# Mutating a minibinder against chromosome segregation protein SMC

The target is chromosome segregation protein SMC from unclassified Spirulinaceae, possibly a single domain of it.

Target sequence: MLHLAQVQKRSATGGIKLELLATQTDASHWAIDKRGVLVADLEALTAVPLLGEGTLILVEIDESGQFSRAEAATDWVLSLVQRASAETQSPRDLLREEEEQIEQWRQELTLQSQDITRRNLEIETRREQIEALEDSLKLEKEKLEVLEMSLQQEKAELAQHPQDGNE

Starting binder: GLTPEEKLEIKILLFERYKKERRRIVRRYIKDRRKIYEKYANGKITLKEFDDEIDDLDDDFISKIKKLQQKYARLVRRV

The predicted pose of the binder on its target:
């Protein structure tokens, strides 16, 4: 695992004390972890050109606690600062903006579904009103047909019994 | 011609396809990013190589996401 460490004052017994400050928890995440001090031999730290008190180094430590390599943290920190200050949109910023857009699209689809449901209910209501009008017109037509037959019957009866004229 | 209900169904299917493809792109990006960090942590690449690989991966990811957004927007408009 990769650790960020700070060089402490040199031990009287010849090793270098390293205060652990942070540990890589997965490939892209770090946790602050100030629970350990290590004593390392100078031979393990040959790749670090300056080991003054307070120097920040990156160290790789296996699960048994053995050093596998070390390097100065300066360039790593500068690389992080450069990426954080970049003018181009970061992938994190893009994803955040996109999640907002996705929620907006979801809400638009929901509103369209509600609008379709409302319009279908209006169409059904209008259809029911048209059916009621058709039924009413059918009844009026039937009433007029009955009345017409009654008038034809009266006309026929008057023709069989014409009113006497004169006399 | 398509009913408004059929058009909505097509838009929902396009939205689900968009979300599925987006998830695939994001998952691959996370996986590839972890690999680059592991290579640097294990000493297999220099810091300059690490920075270059991260920059290339980020640019590729941004391009793929923006192209996917444009594709979805175009398809939905044609419905």
């Amino acid at each position: 695992m990769l650790h960020l460490a700070q060089v402490q004052k040199r031990s009287a017994t010849g090793g270098i004390k390293l205060e652990l400050l942070a540990t890589q928890t997965d490939a892209s995440h770090w946790a602050i972890d100030k629970r350990g001090v290590l004593v390392a031999d100078l031979e393990a730290l040959t790749a670090v050109p300056l080991l003054g008190e307070g120097t920040l180094i990156l160290v790789e430590i296996d699960e048994s606690g053995q050093f596998s390599r070390a390097e100065a943290a300066t360039d790593w920190v500068l690389s992080l600062v450069q990426r954080a200050s970049a003018e181009t949109q970061s992938p994190r910023d893009l994803l955040r903006e996109e999640e907002e857009q996705i929620e907006q699209w979801r809400q638009e689809l929901t509103l369209q579904s509600q609008d379709i449901t409302r319009r279908n209910l209006e169409i059904e209501t209008r259809r029911e009103q048209i059916e009621a009008l058709e039924d009413s017109l059918k009844l009026e037509k039937e009433k007029l047909e009955v009345l017409e037959m009654s008038l034809q019957q009266e006309k026929a009866e008057l023709a069989q019994h014409p009113q006497d004229g004169n006399e | 011609g398509l009913t408004p209900e059929e058009k909505l169904e097509i838009k929902i299917l396009l939205f689900e396809r968009y979300k599925k493809e987006r998830r695939r792109i994001v998952r691959r990006y996370i996986k590839d990013r972890r690999k680059i960090y592991e290579k640097y942590a294990n000493g297999k690449i220099t810091l300059k190589e690490f920075d270059d690989e991260i920059d290339d991966l980020d640019d590729d990811f941004i391009s793929k996401i923006k192209k996917l957004q444009q594709k979805y927007a175009r398809l939905v408009r044609r419905v």

Every structure and effect described here is a prediction, with no binding measurement behind it.

## Arg23→Lys/Tyr37→Arg/Leu47→Phe/Asp55→Trp

In the binder's first helix, Tyr37 touches target Ala27 and Ser28. In its second, Leu47 rests against target Asp75 and Trp76. Arg23 and Asp55 make no lasting contact.

The mutant is expected to enhance affinity and becomes the parent. Phe47 nestles among target Leu2, Trp30, Leu58 and Trp76, adding a backbone hydrogen bond to Glu71. Trp55 lies against target Arg83, while Lys23 and Arg37 stay unengaged. Filling a hydrophobic pocket plausibly helps, though no mutation is tested alone.

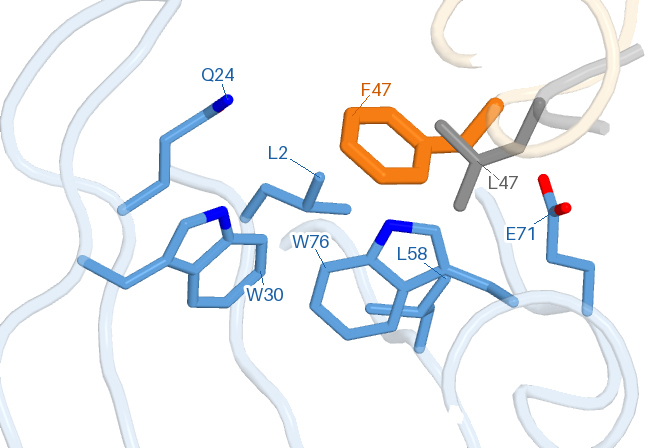
Leu47→Phe near target Trp30, Leu58 and Trp76, with the old side chain overlaid in gray, the new one orange and target residues blue. These views use one predicted model apiece and draw its polar contacts as dashes; a bond that most other predictions lack is treated as absent in the text.

## Phe61→Tyr/Gln69→Asp

On the second helix, Phe61 contacts target Pro91 and Leu95, and Gln69 hydrogen-bonds to target Gln101.

This pair is expected to reduce affinity sharply, and the parent stays. No reliable binding arrangement emerges. A hydroxyl may suit the nonpolar patch poorly, or the shorter, charged aspartate may lose the hydrogen bond.

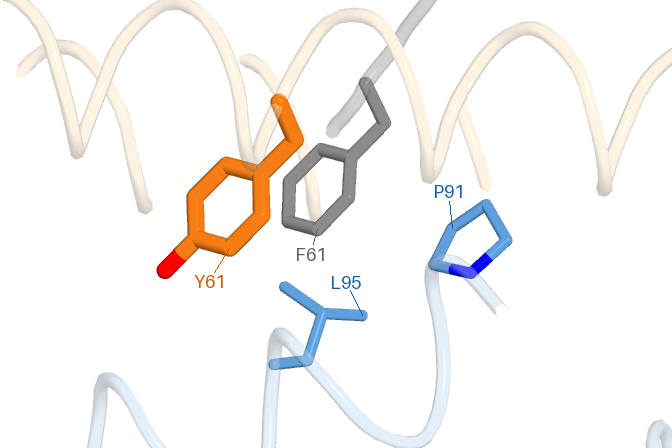
Phe61→Tyr beside target Pro91 and Leu95.

## Pro4→Ala/Glu5→Lys/Leu8→Met/Ala41→Phe

Binder Pro4, Glu5 and Leu8 gather around target Ile116. Glu5 also hydrogen-bonds to target Asn120, and Leu8 reaches Gln112 and Ser113. Binder Ala41 grazes target Arg69.

Together the mutations are expected to reduce affinity and are dropped. Met8 adds target Leu109, but Ala4, Lys5 and Phe41 make only faint contact, and binder Lys48 loses its backbone bond to target Glu71. Looser packing at both ends may be responsible.

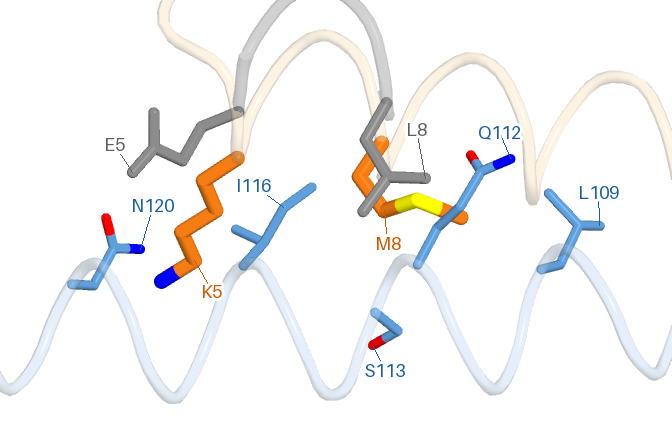
Leu8→Met and Glu5→Lys near target Leu109, Ile116 and Asn120.

## Tyr18→Phe/Phe50→Tyr/Ile62→Leu/Tyr72→Phe

Binder Tyr18 hydrogen-bonds to target Glu98 and leans on Ile102 and Trp105. Ile62 covers target Pro91 and Leu94, Tyr72 brushes Trp105, and Phe50 has no regular partner.

Though conservative, the set is expected to reduce affinity, so the parent stands. Phe18 keeps only target Ile102, and Leu62 only Leu94. These losses apparently outweigh gains such as Phe72 settling against target Trp105.

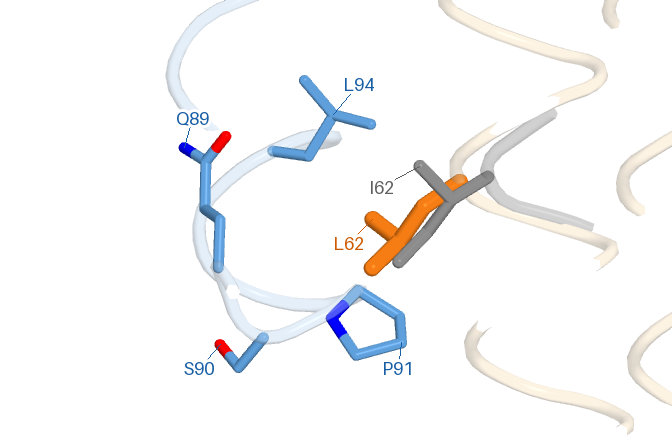
Ile62→Leu beside target Pro91 and Leu94.

## Lys48→Ala

Binder Lys48 lies against target Asp75 and Trp76, and its backbone hydrogen-bonds to Glu71.

Affinity is expected to stay about level, and lysine is kept. Ala48 preserves these contacts, suggesting that the long, charged side chain adds little.

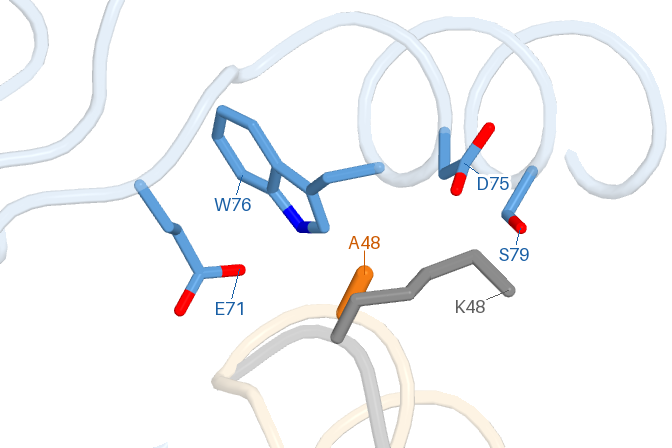
Lys48→Ala near target Glu71, Asp75 and Trp76.

## Lys11→Arg/Phe15→Met/Ile65→Tyr/Gln69→Asp

Binder Phe15 spans target Ile102, Trp105, Arg106 and Leu109, while Lys11 skims Leu109 and Gln112. On the second helix, Ile65 meets target Leu94 and Gln69 bonds to Gln101.

The combination is expected to reduce affinity greatly and is discarded. The complex cannot be modelled with confidence. Losing the Phe15 ring or crowding position 65 could be costly, but Gln69→Asp, now in a second severe drop, is also suspect.

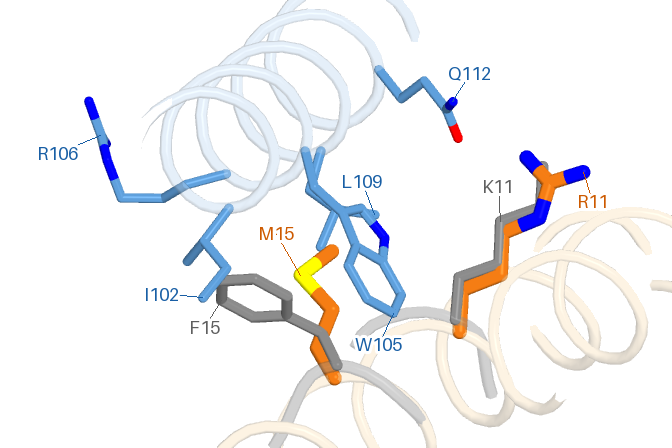
Phe15→Met and Lys11→Arg, overlaid on the parent's pose near target Ile102, Trp105 and Leu109.

## Leu8→Tyr/Arg22→Ile/Arg33→Met/Phe61→Glu

Binder Arg22 forms salt bridges with target Glu98 and Glu99 and touches Ile102. Leu8 sits against target Gln112, Ser113 and Ile116, Phe61 covers Pro91 and Leu95, and Arg33 grazes Ala27 and Ser28.

These changes are expected to reduce affinity steeply, leaving the parent in place. No dependable pose is found. Removing the salt bridges and putting a charge on a hydrophobic patch are both plausible causes.

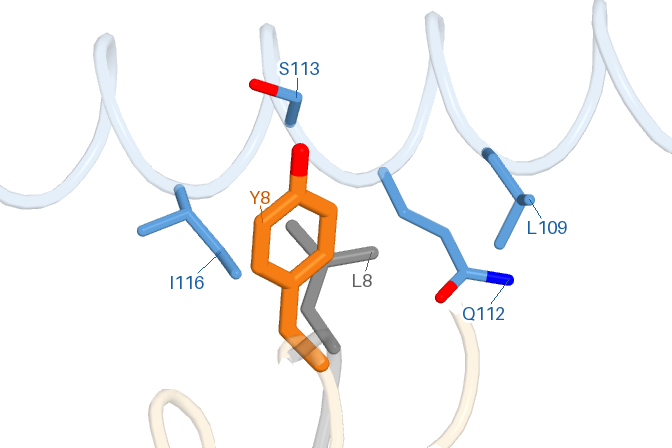
Leu8→Tyr, overlaid on the parent's pose near target Gln112, Ser113 and Ile116.

## Ile12→Thr

Ile12, on the binder's first helix, contacts target Leu109.

Little change in affinity is expected, and isoleucine remains. The smaller threonine hardly reaches target Leu109, but binder Leu8 now does, perhaps compensating.

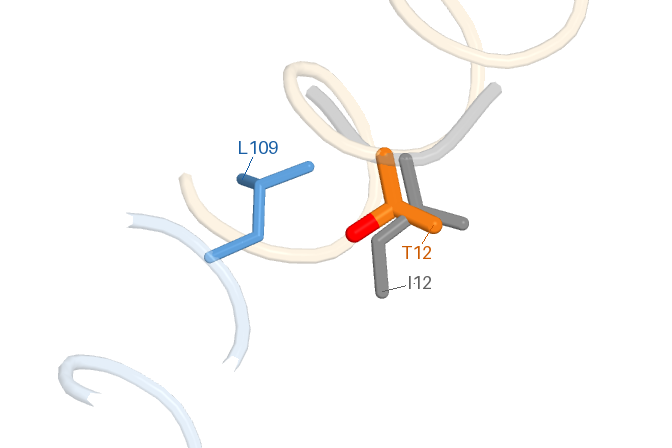
Ile12→Thr beside target Leu109.

## Leu8→Asn/Tyr18→Lys/Thr46→Tyr/Asp51→Val

Binder Asp51 hydrogen-bonds to target Trp76 and forms a salt bridge with Arg83. Leu8 adjoins target Gln112, Ser113 and Ile116, and Tyr18 engages Glu98, Ile102 and Trp105. In the binder's loop, Thr46 brushes target Glu71.

This mutant is expected to reduce affinity and is set aside. Asn8 gains a hydrogen bond to target Ser113, but Lys18 retains only Trp105, and Tyr46 and Val51 find no partner. Binder Asp52 also loses its salt bridge to target Arg83. The lost polar pairings probably contribute.

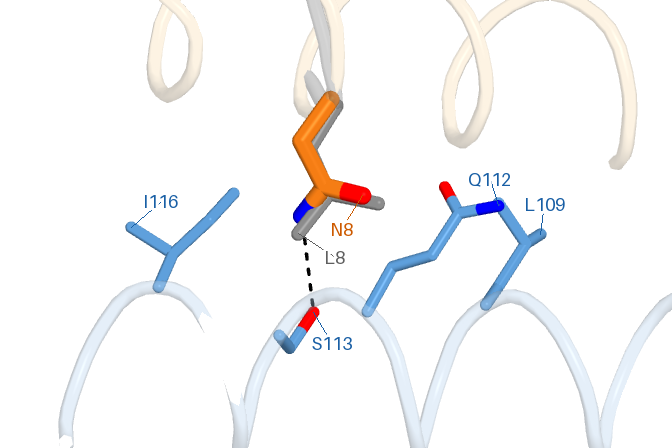
Leu8→Asn near target Ser113 and Ile116, with the old binder overlaid on the new pose.

## Lys48→Ser

Binder Lys48 again starts beside target Asp75 and Trp76, its backbone bonded to Glu71.

Serine is expected to leave affinity much the same and is not adopted. Packing at this position disappears, yet the backbone bond survives. As with alanine, the main chain seems to matter most.

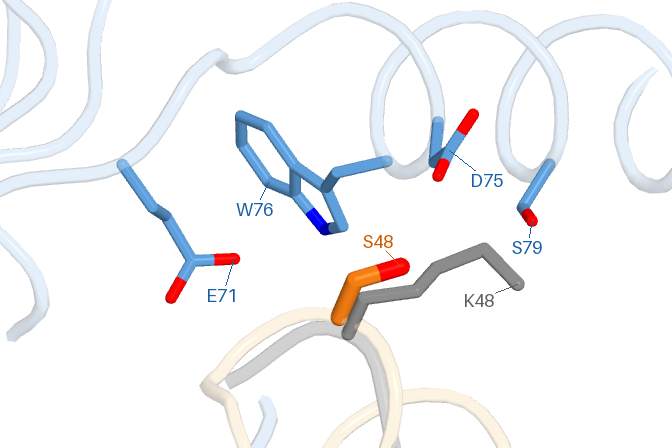
Lys48→Ser near target Glu71, Asp75 and Trp76.

## Lys11→Glu/Gly43→Gln

Binder Lys11 lightly touches target Leu109 and Gln112, and the loop residue Gly43 skims target Arg69.

Expected affinity scarcely moves, so the parent continues. Glu11 hydrogen-bonds to target Trp105 and meets Leu109, while Gln43 lies along Arg69. These contacts may only repay the cost of taking polar groups out of water.

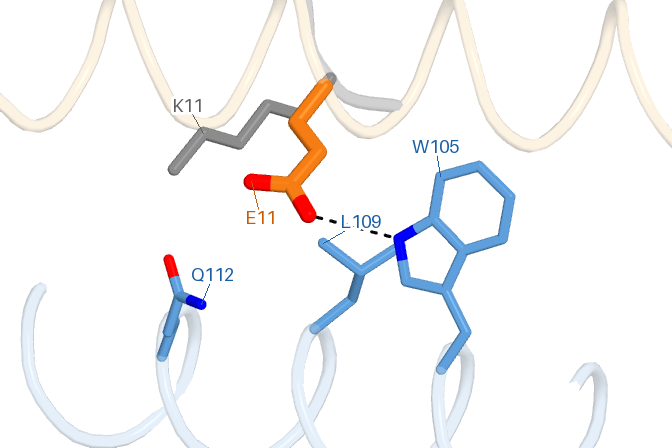
Lys11→Glu near target Trp105, Leu109 and Gln112.

## Arg33→Gln/Trp55→Phe

Binder Arg33 grazes target Ala27 and Ser28, and Trp55 rests against target Arg83.

The pair is expected to be neutral for affinity and is not retained. Gln33 settles against target Ala27, and Phe55 keeps the Arg83 contact, so a smaller ring appears sufficient.

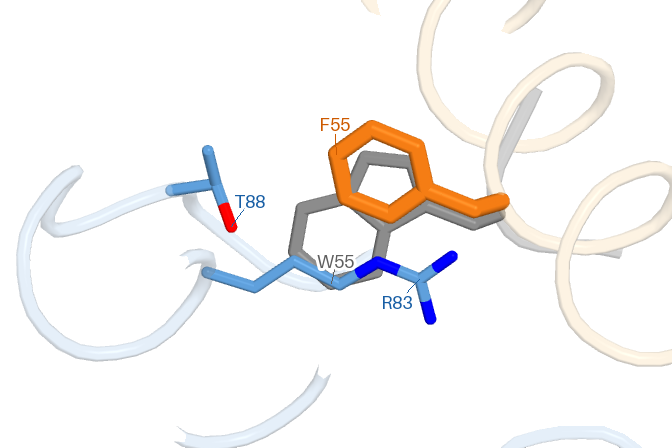
Trp55→Phe near target Arg83 and Thr88.

## Glu5→Tyr/Asp59→Gln

Binder Glu5 touches target Ile116 and hydrogen-bonds to Asn120. Asp59, on the second helix, has no stable partner.

This mutant is expected to enhance affinity and takes over as parent. Tyr5 only brushes target Ile116, and Gln59 only brushes Thr88, so contacts do not explain the gain. Shedding negative charge against an acidic target might help.

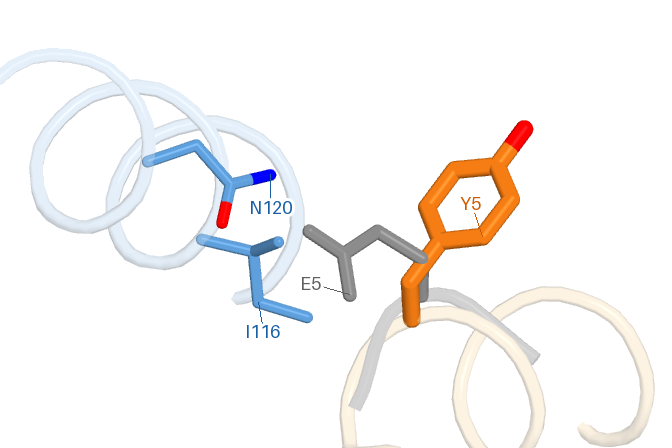
Glu5→Tyr near target Ile116 and Asn120.

## Ile62→Val

Ile62, midway along the binder's second helix, covers target Pro91 and Leu94.

Valine is expected to enhance affinity and is carried forward. It keeps both contacts, while binder Gln59 closes against target Thr88 and binder Lys66 hydrogen-bonds to target Gln89. A smaller, still β-branched side chain may let the target loop sit closer. That would also fit leucine's loss of Pro91, although leucine came with other mutations.

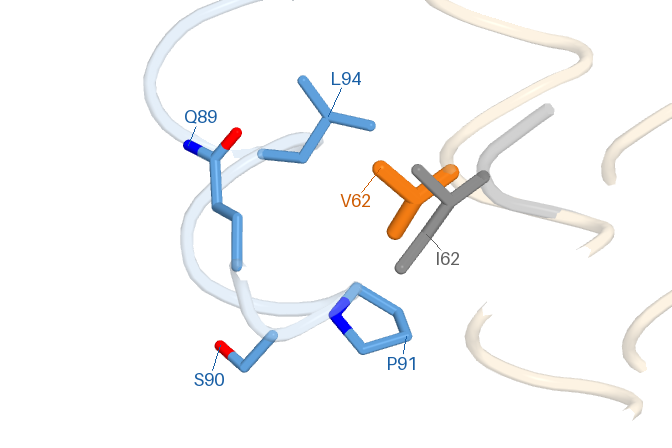
Ile62→Val near target Gln89, Pro91 and Leu94.

## Tyr5→Met

Near the binder's N-terminus, Tyr5 makes glancing contact with target Ile116.

No appreciable shift in affinity is expected, and tyrosine stays. Methionine fits more closely against target Ile116, but packing at this edge seems to count for little.

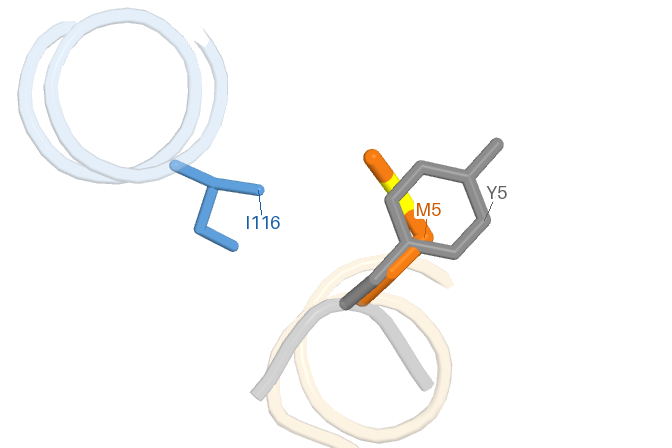
Tyr5→Met beside target Ile116.

## Leu8→Phe/Trp55→Tyr

Binder Leu8 lies against target Gln112, Ser113 and Ile116, while Trp55 now touches both target Arg83 and Thr88.

Affinity is expected to hold steady, and the parent is kept. Phe8 adds target Leu109, whereas Tyr55 keeps Arg83 but loses Thr88. Both swaps may be tolerated, or their effects may cancel.

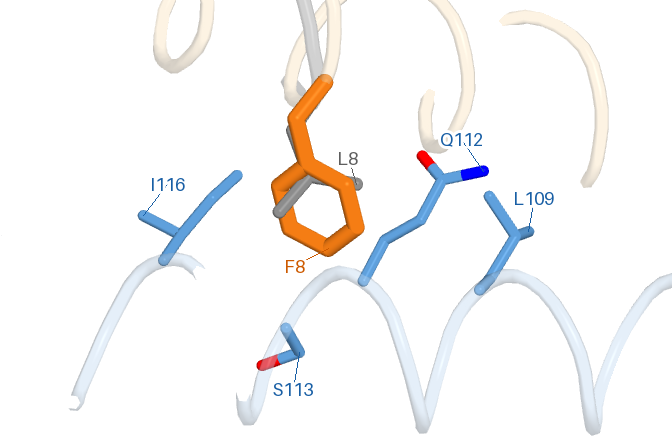
Leu8→Phe near target Leu109, Gln112, Ser113 and Ile116.

## The final design

The best design carries Glu5→Tyr/Arg23→Lys/Tyr37→Arg/Leu47→Phe/Asp55→Trp/Asp59→Gln/Ile62→Val. Its interface is confidently modelled, and it is expected to enhance affinity greatly over the starting binder.

Final binder: GLTPYEKLEIKILLFERYKKERKRIVRRYIKDRRKIREKYANGKITFKEFDDEIWDLDQDFVSKIKKLQQKYARLVRRV

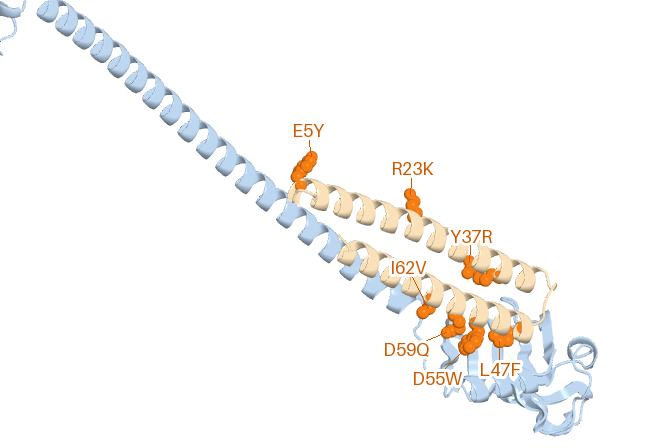
The final complex, with the target pale blue, the binder pale orange and side chains that differ from the start as orange spheres.

## What this target wants

The predictions favor hydrophobic anchors on both binder helices. Phe47 fills the pocket around target Trp30 and Trp76, and Phe15 covers the stretch from target Ile102 to Leu109. Phe61, Val62 and Ile65 surround target Pro91, Leu94 and Leu95. Valine at 62 is the only gain traced to a single mutation.

Around these anchors, the favored designs keep matched polar groups: Tyr18 and Arg22 for target Glu98 and Glu99, Asp51 and Asp52 for target Arg83, and Gln69 for target Gln101. Binder position 55 accepts various aromatic rings, position 48 tolerates small side chains, and uncharged residues at 5 and 59 are favored as a pair.

The predictions argue against polar groups at binder position 61, aspartate at 69, replacing Phe15, and stripping the polar partners from 18, 22 or 51, although these warnings all come from combined mutations. Extra contacts at the rim seldom raise predicted affinity by themselves.